The target is a CENP-V/GFA domain-containing protein from Mesorhizobium.

Target sequence: MRGRCLCGAIAFEVDGPAQACVVCHCESCRRQCSAPMTTYIGVLDGQWRWLGKPPKVFNSSPGVERTFCDCCGSPLSFRSKNMSGVMHFFAAAMAEPEKFAPTLHVAFEEKLPWLELADGLPTRFGPDYTKG

Starting antibody Fv, each chain numbered sequentially: VH: EVQLQQSGAELVRPGSSVKISCKGSGYDFAKSIINWVKQRPGQGLEWIGQIDVRNDDTNYNGKFKGKATLTADKSSSTAYMQLSSLTSEDSAVYFCASWFAKNGTLAIFWGQGTSVTVSS VL: DIVLTQSPASLTVSLGQRATISCRASESLTFDGKNYLHWYQQKPGQPPKLLIYRASTLESGIPARFSGSGSRTDFTLTINPVEADDVATYYCQQYYTSHLTFGGGTKLEIK

Predicted starting complex, target first:
Amino acid sequence: MRGRCLCGAIAFEVDGPAQACVVCHCESCRRQCSAPMTTYIGVLDGQWRWLGKPPKVFNSSPGVERTFCDCCGSPLSFRSKNMSGVMHFFAAAMAEPEKFAPTLHVAFEEKLPWLELADGLPTRFGPDYTKG
Amino acid sequence: EVQLQQSGAELVRPGSSVKISCKGSGYDFAKSIINWVKQRPGQGLEWIGQIDVRNDDTNYNGKFKGKATLTADKSSSTAYMQLSSLTSEDSAVYFCASWFAKNGTLAIFWGQGTSVTVSS
Amino acid sequence: DIVLTQSPASLTVSLGQRATISCRASESLTFDGKNYLHWYQQKPGQPPKLLIYRASTLESGIPARFSGSGSRTDFTLTINPVEADDVATYYCQQYYTSHLTFGGGTKLEIK
Repeated sequence: MRGRCLCGAIAFEVDGPAQACVVCHCESCRRQCSAPMTTYIGVLDGQWRWLGKPPKVFNSSPGVERTFCDCCGSPLSFRSKNMSGVMHFFAAAMAEPEKFAPTLHVAFEEKLPWLELADGLPTRFGPDYTKG
Repeated sequence: EVQLQQSGAELVRPGSSVKISCKGSGYDFAKSIINWVKQRPGQGLEWIGQIDVRNDDTNYNGKFKGKATLTADKSSSTAYMQLSSLTSEDSAVYFCASWFAKNGTLAIFWGQGTSVTVSS
Repeated sequence: DIVLTQSPASLTVSLGQRATISCRASESLTFDGKNYLHWYQQKPGQPPKLLIYRASTLESGIPARFSGSGSRTDFTLTINPVEADDVATYYCQQYYTSHLTFGGGTKLEIK
């Protein structure tokens, strides 16, 4: 399965079935994507690779890397040393984003108050969604 | 004004069950997560589990799986915890705490506690 | 599960002095500059009361003599100056994971 930035200079590939997909309400993800919320998938190291041009990396805080395309600005992924061995790709960058339905909300305490979602999904406070 | 009112003290025999209630008012109970906490006399706080009132999703401390069962009733704004197969180790004060999102932060309100005494 | 170790288990201070309570986590509680740890005060016969949100943010209505600091695995609650009303047990609690855990508590007493 593949995803790409807007201009196509950067692409990535994920092997195997999709990992858990979440809706994230945290401020950091909202700022990275300039969006009221994001969706992302967690992918084990060894099950993903960059294709084409390598992404630019921004270290948003110690141990957190956020990637983007320096040609078009598209945000692509993030990873944290606290969740070692896992890359998080923004699910909207996938070629077939309809295949990555979220299963829960994380950082729900940071949800913008005017955003109303009727998906009935479970919610979690805080950042760690690896427990499912 | 946010309030959580718990049911009264319980004196019960070993091997029986008890059901504790936690009634919320003054906020949108249906959008909260209710946490349950155990405190034995002179001891610290121990997390039992939580229930997401929106969809009845539960998450338990493994130590309390099979001991505690969490439910909620949106229409009465009440959460429940049932404790089964009671022993003297279950004698404690049990708290409910409502966790809900408020202004980009996490608001937390506690019930007054329910004393459960298991005696033979 | 994330283990929280509080020290000391009990602390005796004089009125007007500084009290310092430590909470050490078995795993980092920091994600992207935010610390997923709360501090509570509990007086006998009462439920816990939230003092400090996200390690360092003072909860509304809590006196400014309470403060919190720290990051990653090491967190500190400071009471300065200590007043008679502060006799209580203090707990840290993490919500970095959905399996919540509390520290063992620190009992504060006044000489």

None of these binders has been made or tested; all structures and binding outcomes are predictions.

Step 1 makes L:D32N and L:Y36Q (L: and H: mark the binder's light and heavy chains; target residues have no prefix). L:D32 forms a salt bridge with R66 and hydrogen-bonds to S28, S60 and S61, while L:Y36 rests on G126 and P127. What is the predicted binding outcome?

Result: A reduction. The variant cannot be placed reliably on the target. Losing the charge opposite R66, the ring against P127, or both could explain it.

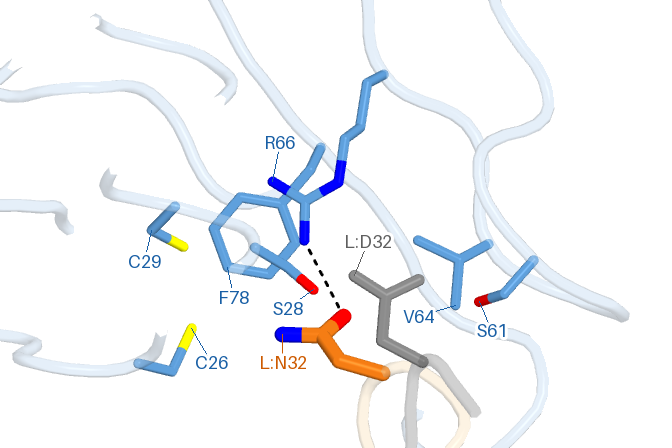
L:D32N near S28, S61 and R66, with the old side chain gray, the new one orange and target residues blue. Only one of the repeated predictions is pictured each time, with dashes for its possible hydrogen bonds; the description keeps to bonds found in a majority of the models.

Step 2 makes H:D52K, replacing an aspartate that hydrogen-bonds to T123. Is it true that this variant and the starting design are predicted to bind about equally?

Result: No, the variant is predicted to bind worse. Its pose is uncertain, but the longer, positive lysine probably cannot replace aspartate as a hydrogen-bond acceptor.

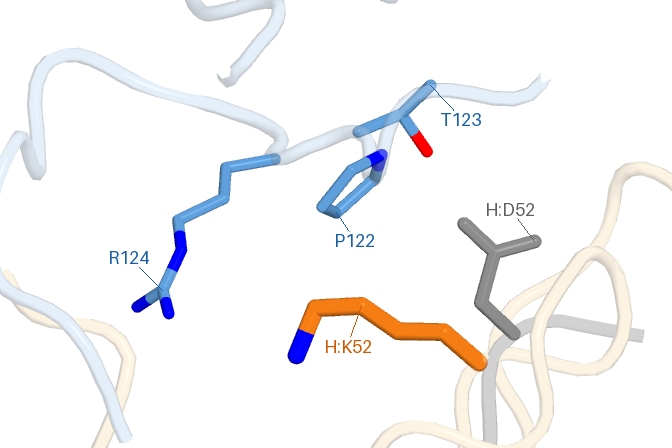
H:D52K beside P122, T123 and R124.

Step 3 makes L:Y36D and L:S98I. The tyrosine lies against G126 and P127, and the serine against R124. Is the variant modelled as a worse binder than the starting design?

Result: Yes, far worse, and no dependable pose emerges. Aspartate removes the ring and may be repelled by nearby E109 and E110, though the isoleucine could also contribute.

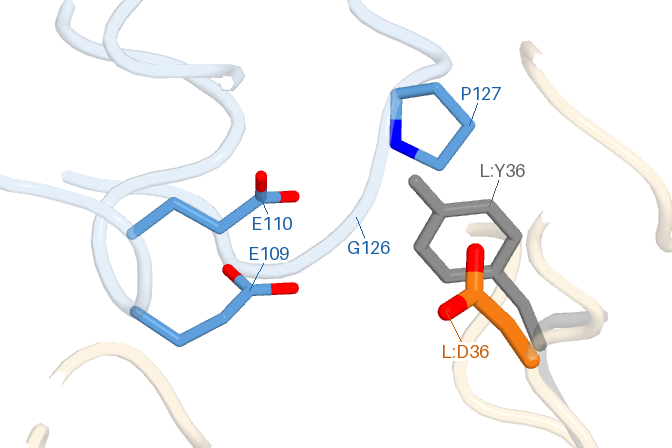
L:Y36D, laid onto the earlier design's pose, with E109, E110, G126 and P127.

Step 4 makes H:G104R and H:L106M in CDR-H3. The glycine only grazes E109 and E110, while the leucine sits against E109 and F125. What outcome is expected relative to the best design so far?

Result: Likely comparable binding, so neither is kept. Methionine preserves leucine's contacts. Arginine reaches L112 but comes close to the positive R30, so attraction and repulsion may cancel.

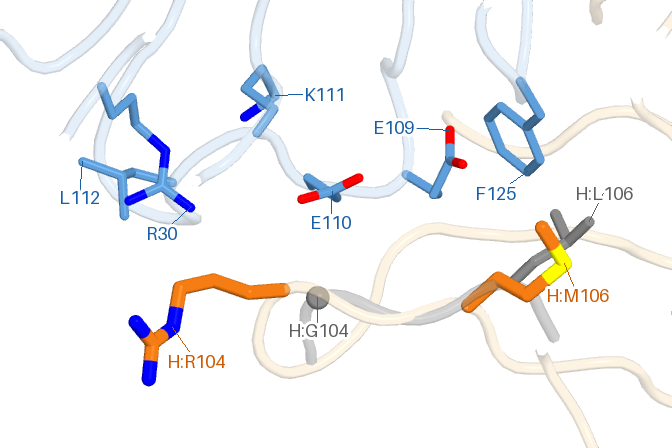
H:G104R and H:L106M with R30, E109, L112 and F125.

Step 5 makes H:L106F and L:Y96K. The leucine contacts E109 and F125, and the tyrosine N82, P127 and D128. True or false: the variant is predicted to bind less tightly than the best design so far?

Result: True, predicted binding weakens. With no trustworthy pose, the cause is open: phenylalanine may be too bulky, or lysine may replace the tyrosine's packing poorly.

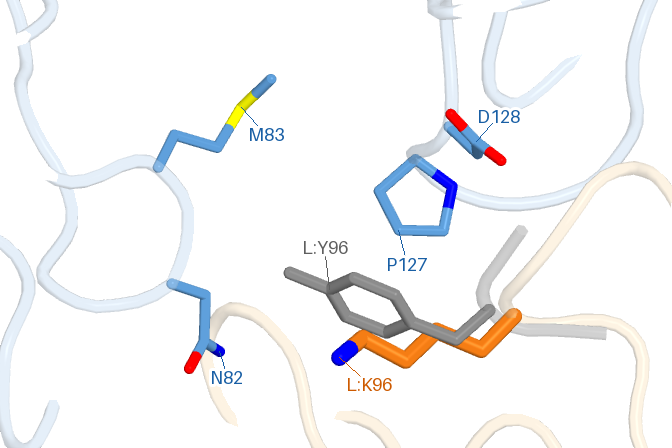
L:Y96K near N82, P127 and D128.

Step 6 makes L:A55G and L:Y95F. The alanine has no lasting target contact, and the tyrosine leans on E109 and F125. What happens to computed binding?

Result: No meaningful shift, and neither is kept. L:G55 remains disengaged, L:F95 meets F125 and G126, and L:F31 loses contact with F78. The tyrosine's hydroxyl appears dispensable.

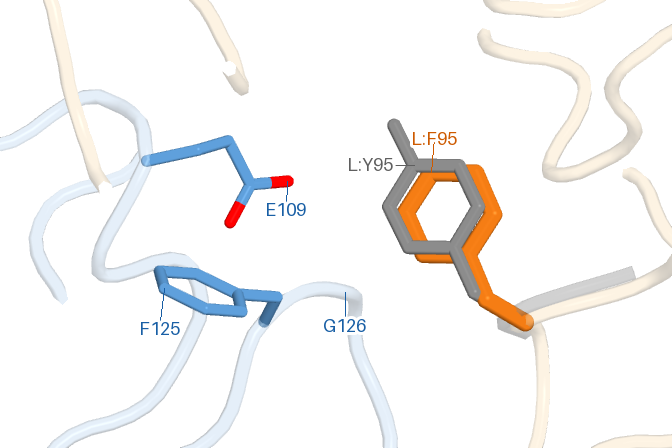
L:Y95F with E109, F125 and G126.

Step 7 makes L:S28L, at a CDR-L1 serine that just brushes N82. Does the claim hold that this variant and the best design so far have similar predicted affinity?

Result: Yes, they are predicted to bind about equally, and serine stays. Leucine settles against N82, but a nonpolar contact with this polar loop residue seems to add little.

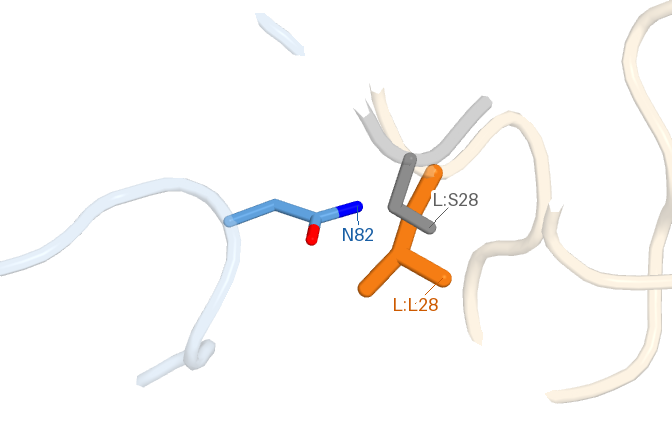
L:S28L beside N82.

Step 8 makes L:Y53F, at a framework position without persistent target contact. Is predicted binding worse than for the best design so far?

Result: No, it is equivalent, and tyrosine stays. Phenylalanine does not engage the target either, which probably explains why removing the hydroxyl matters so little.

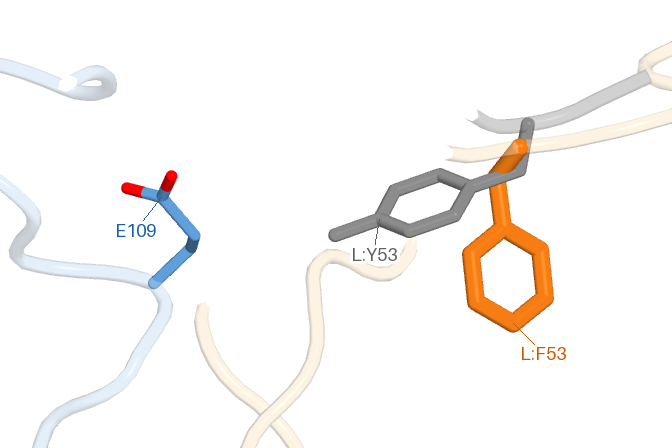
L:Y53F shown with E109.

Step 9 makes H:T105Y and H:L106I. The threonine skims E109, and the leucine presses against E109 and F125. How is binding expected to compare with the best design so far?

Result: Likely comparable, so neither is kept. Tyrosine still hardly reaches E109, and isoleucine retains leucine's contacts. As with methionine, a hydrophobic side chain of similar size seems sufficient.

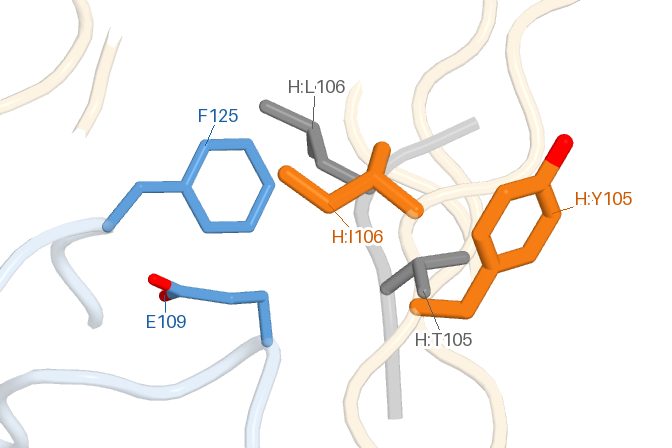
H:T105Y and H:L106I with E109 and F125.

Step 10 makes H:L106R and L:Y36N, replacing the leucine on E109 and F125 and the tyrosine on G126 and P127. True or false: modelled binding is looser than for the best design so far?

Result: True, and by a large margin. The new contacts cannot be assigned reliably. Both substitutions put strongly polar groups where the binder covers F125 to P127, a stretch that probably prefers nonpolar packing.

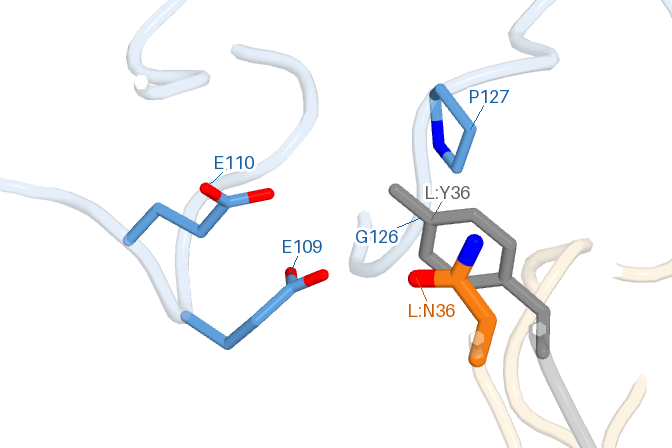
L:Y36N near E109, E110, G126 and P127.

Step 11 makes L:E59Q and L:Y96L. The glutamate has no stable target contact, while the tyrosine touches N82, P127 and D128. What is the predicted effect on binding?

Result: No meaningful shift, so the starting design remains the best so far. L:Q59 stays uninvolved. L:L96 keeps P127 and forms backbone hydrogen bonds with D128 and Y129, while L:S98 bonds to D128 and L:F31 reaches Y129. These gains may only offset the lost tyrosine packing.

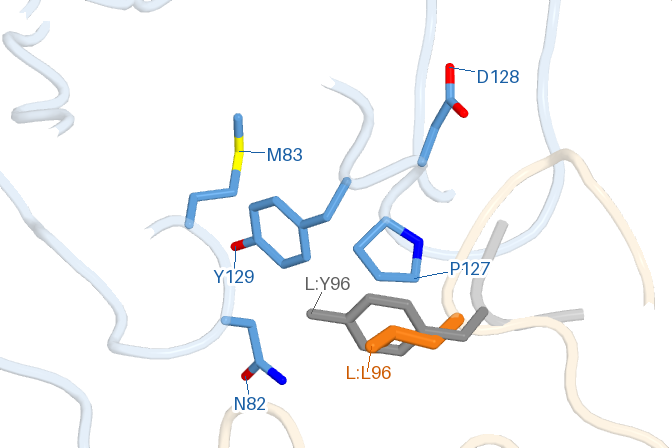
L:Y96L with N82, P127, D128 and Y129.

Step 12 makes H:I33N and H:G104Q. The isoleucine rests on F125, and the glycine scarcely meets E109 and E110. Is it true that predicted binding stays about level with the best design so far?

Result: No, the variant is predicted to bind better, and both substitutions are carried forward. H:N33 keeps the F125 contact and hydrogen-bonds to T123. H:Q104 hydrogen-bonds to R30, where arginine had met a like charge. Either neutral amide could account for the gain.

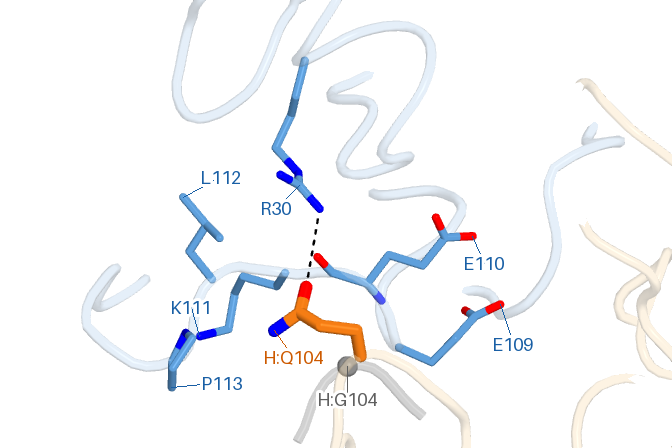
H:G104Q with R30, E109, E110 and P113.

Step 13 makes H:R54K, replacing a CDR-H2 arginine that lies against F108. Is the variant predicted to bind worse than the best design so far?

Result: No, better, and it is kept. Lysine hydrogen-bonds to the L121 backbone, and H:A101 now contacts F108, although H:N55 loses its bond to L121 and H:Q104 its bond to R30. The charge is unchanged, so lysine's smaller tip may simply fit this loop better.

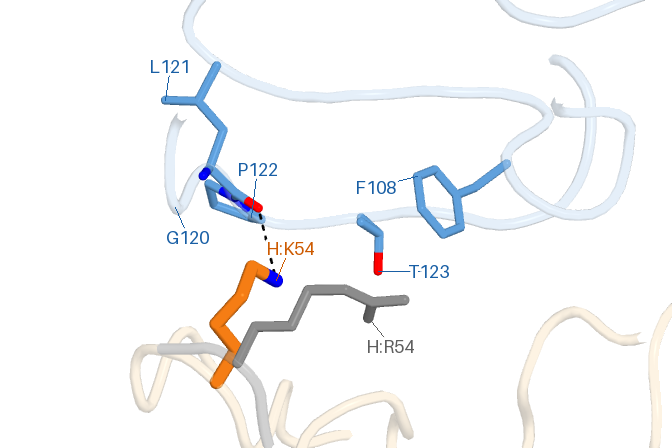
H:R54K with F108, G120 and L121.

Step 14 makes H:N33I and H:D57E. The asparagine bonds to the T123 backbone and touches F125, while the aspartate touches P122 and forms a salt bridge with R124. What outcome is expected against the best design so far?

Result: Likely impaired binding, so neither is kept. Glutamate preserves the aspartate's contacts, whereas isoleucine keeps F125 but loses T123. That points to the missing hydrogen bond, though a cost from the longer glutamate cannot be excluded.

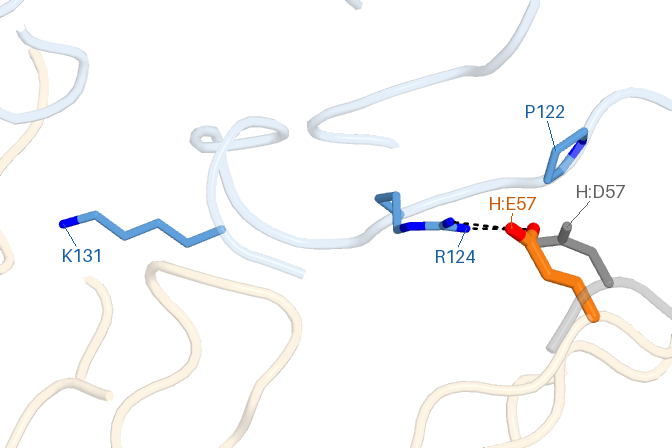
H:D57E with P122, R124 and K131.

Step 15 makes L:F31L and L:Y96R. The phenylalanine contacts V64, F78 and P127. The tyrosine hydrogen-bonds to N82, touches P127 and pairs its backbone with that of D128. True or false: the variant is computed to bind less tightly than the best design so far?

Result: False; predicted binding tightens, and both are carried forward. L:L31 retains only P127, and L:R96 hydrogen-bonds to both the side chain and backbone of N82. Elsewhere, H:T58 and H:N59 gain K131 and L:R54 gains E110, while H:A101 loses E109, L:S28 loses N82 and L:T97 loses D128. Arginine's ability to donate several hydrogen bonds may suit N82, but its effect cannot be separated from the leucine's.

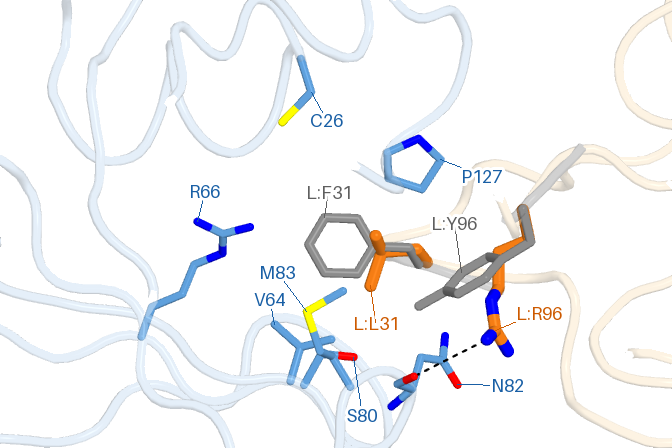
L:F31L and L:Y96R with V64, N82 and P127.

Step 16 makes H:F100W and L:Y95W. The phenylalanine is only marginally in contact with F125, while the tyrosine covers F125 and G126. What is the modelled binding outcome?

Result: An improvement, and both are kept. H:W100 remains at the fringe of F125, L:W95 spans E109, F125 and G126, and L:R54 loses its packing against E110. The broader ring of L:W95 is a plausible cause, although it is not tried alone.

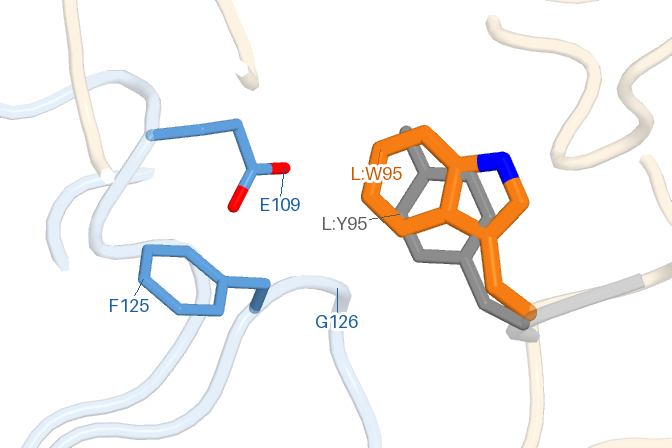
L:Y95W with E109, F125 and G126.

The best design overall carries H:I33N, H:R54K, H:F100W, H:G104Q, L:F31L, L:Y95W and L:Y96R. It is predicted to bind far better than the start, with a confidently modelled interface.

Final sequence: VH: EVQLQQSGAELVRPGSSVKISCKGSGYDFAKSNINWVKQRPGQGLEWIGQIDVKNDDTNYNGKFKGKATLTADKSSSTAYMQLSSLTSEDSAVYFCASWWAKNQTLAIFWGQGTSVTVSS VL: DIVLTQSPASLTVSLGQRATISCRASESLTLDGKNYLHWYQQKPGQPPKLLIYRASTLESGIPARFSGSGSRTDFTLTINPVEADDVATYYCQQWRTSHLTFGGGTKLEIK

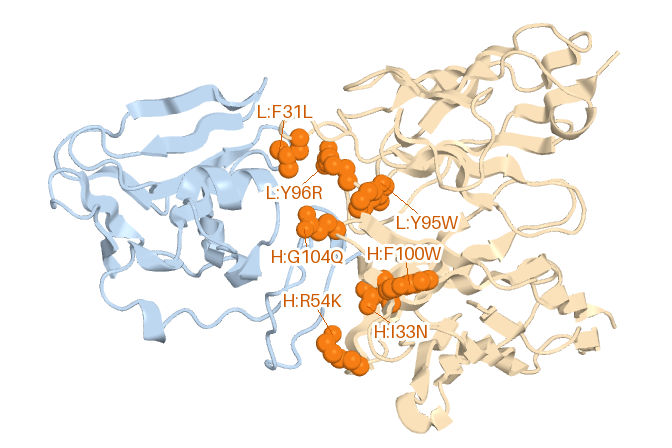
The final complex, with the target pale blue, the binder pale orange and side chains that differ from the start as orange spheres.

What does this target want from a binder? The predictions favor nonpolar cover for the loop from F125 to P127: aromatic rings at H:W99, L:Y36 and L:W95, and a medium-sized hydrophobic residue at H:106, where leucine, methionine and isoleucine all appear acceptable.

Around that core, they favor hydrogen-bonding side chains. H:N33, H:D52, H:K54 and H:N55 engage the stretch from G120 to T123, largely through its backbone, while L:R96 holds N82 and L:S98 holds D128. Complementary charges complete the final model, with L:D32 facing R66, L:K34 facing E27 and E110, L:R54 facing E109 and E110, and H:D57 facing K131.

The predictions argue against lysine at H:52. Less certainly, because these substitutions come in pairs, they also disfavor small polar residues in place of L:Y36, neutralizing L:D32, restoring isoleucine at H:33, and phenylalanine or arginine at H:106. The peripheral substitutions at L:28, L:53, L:55 and L:59 show no predicted benefit.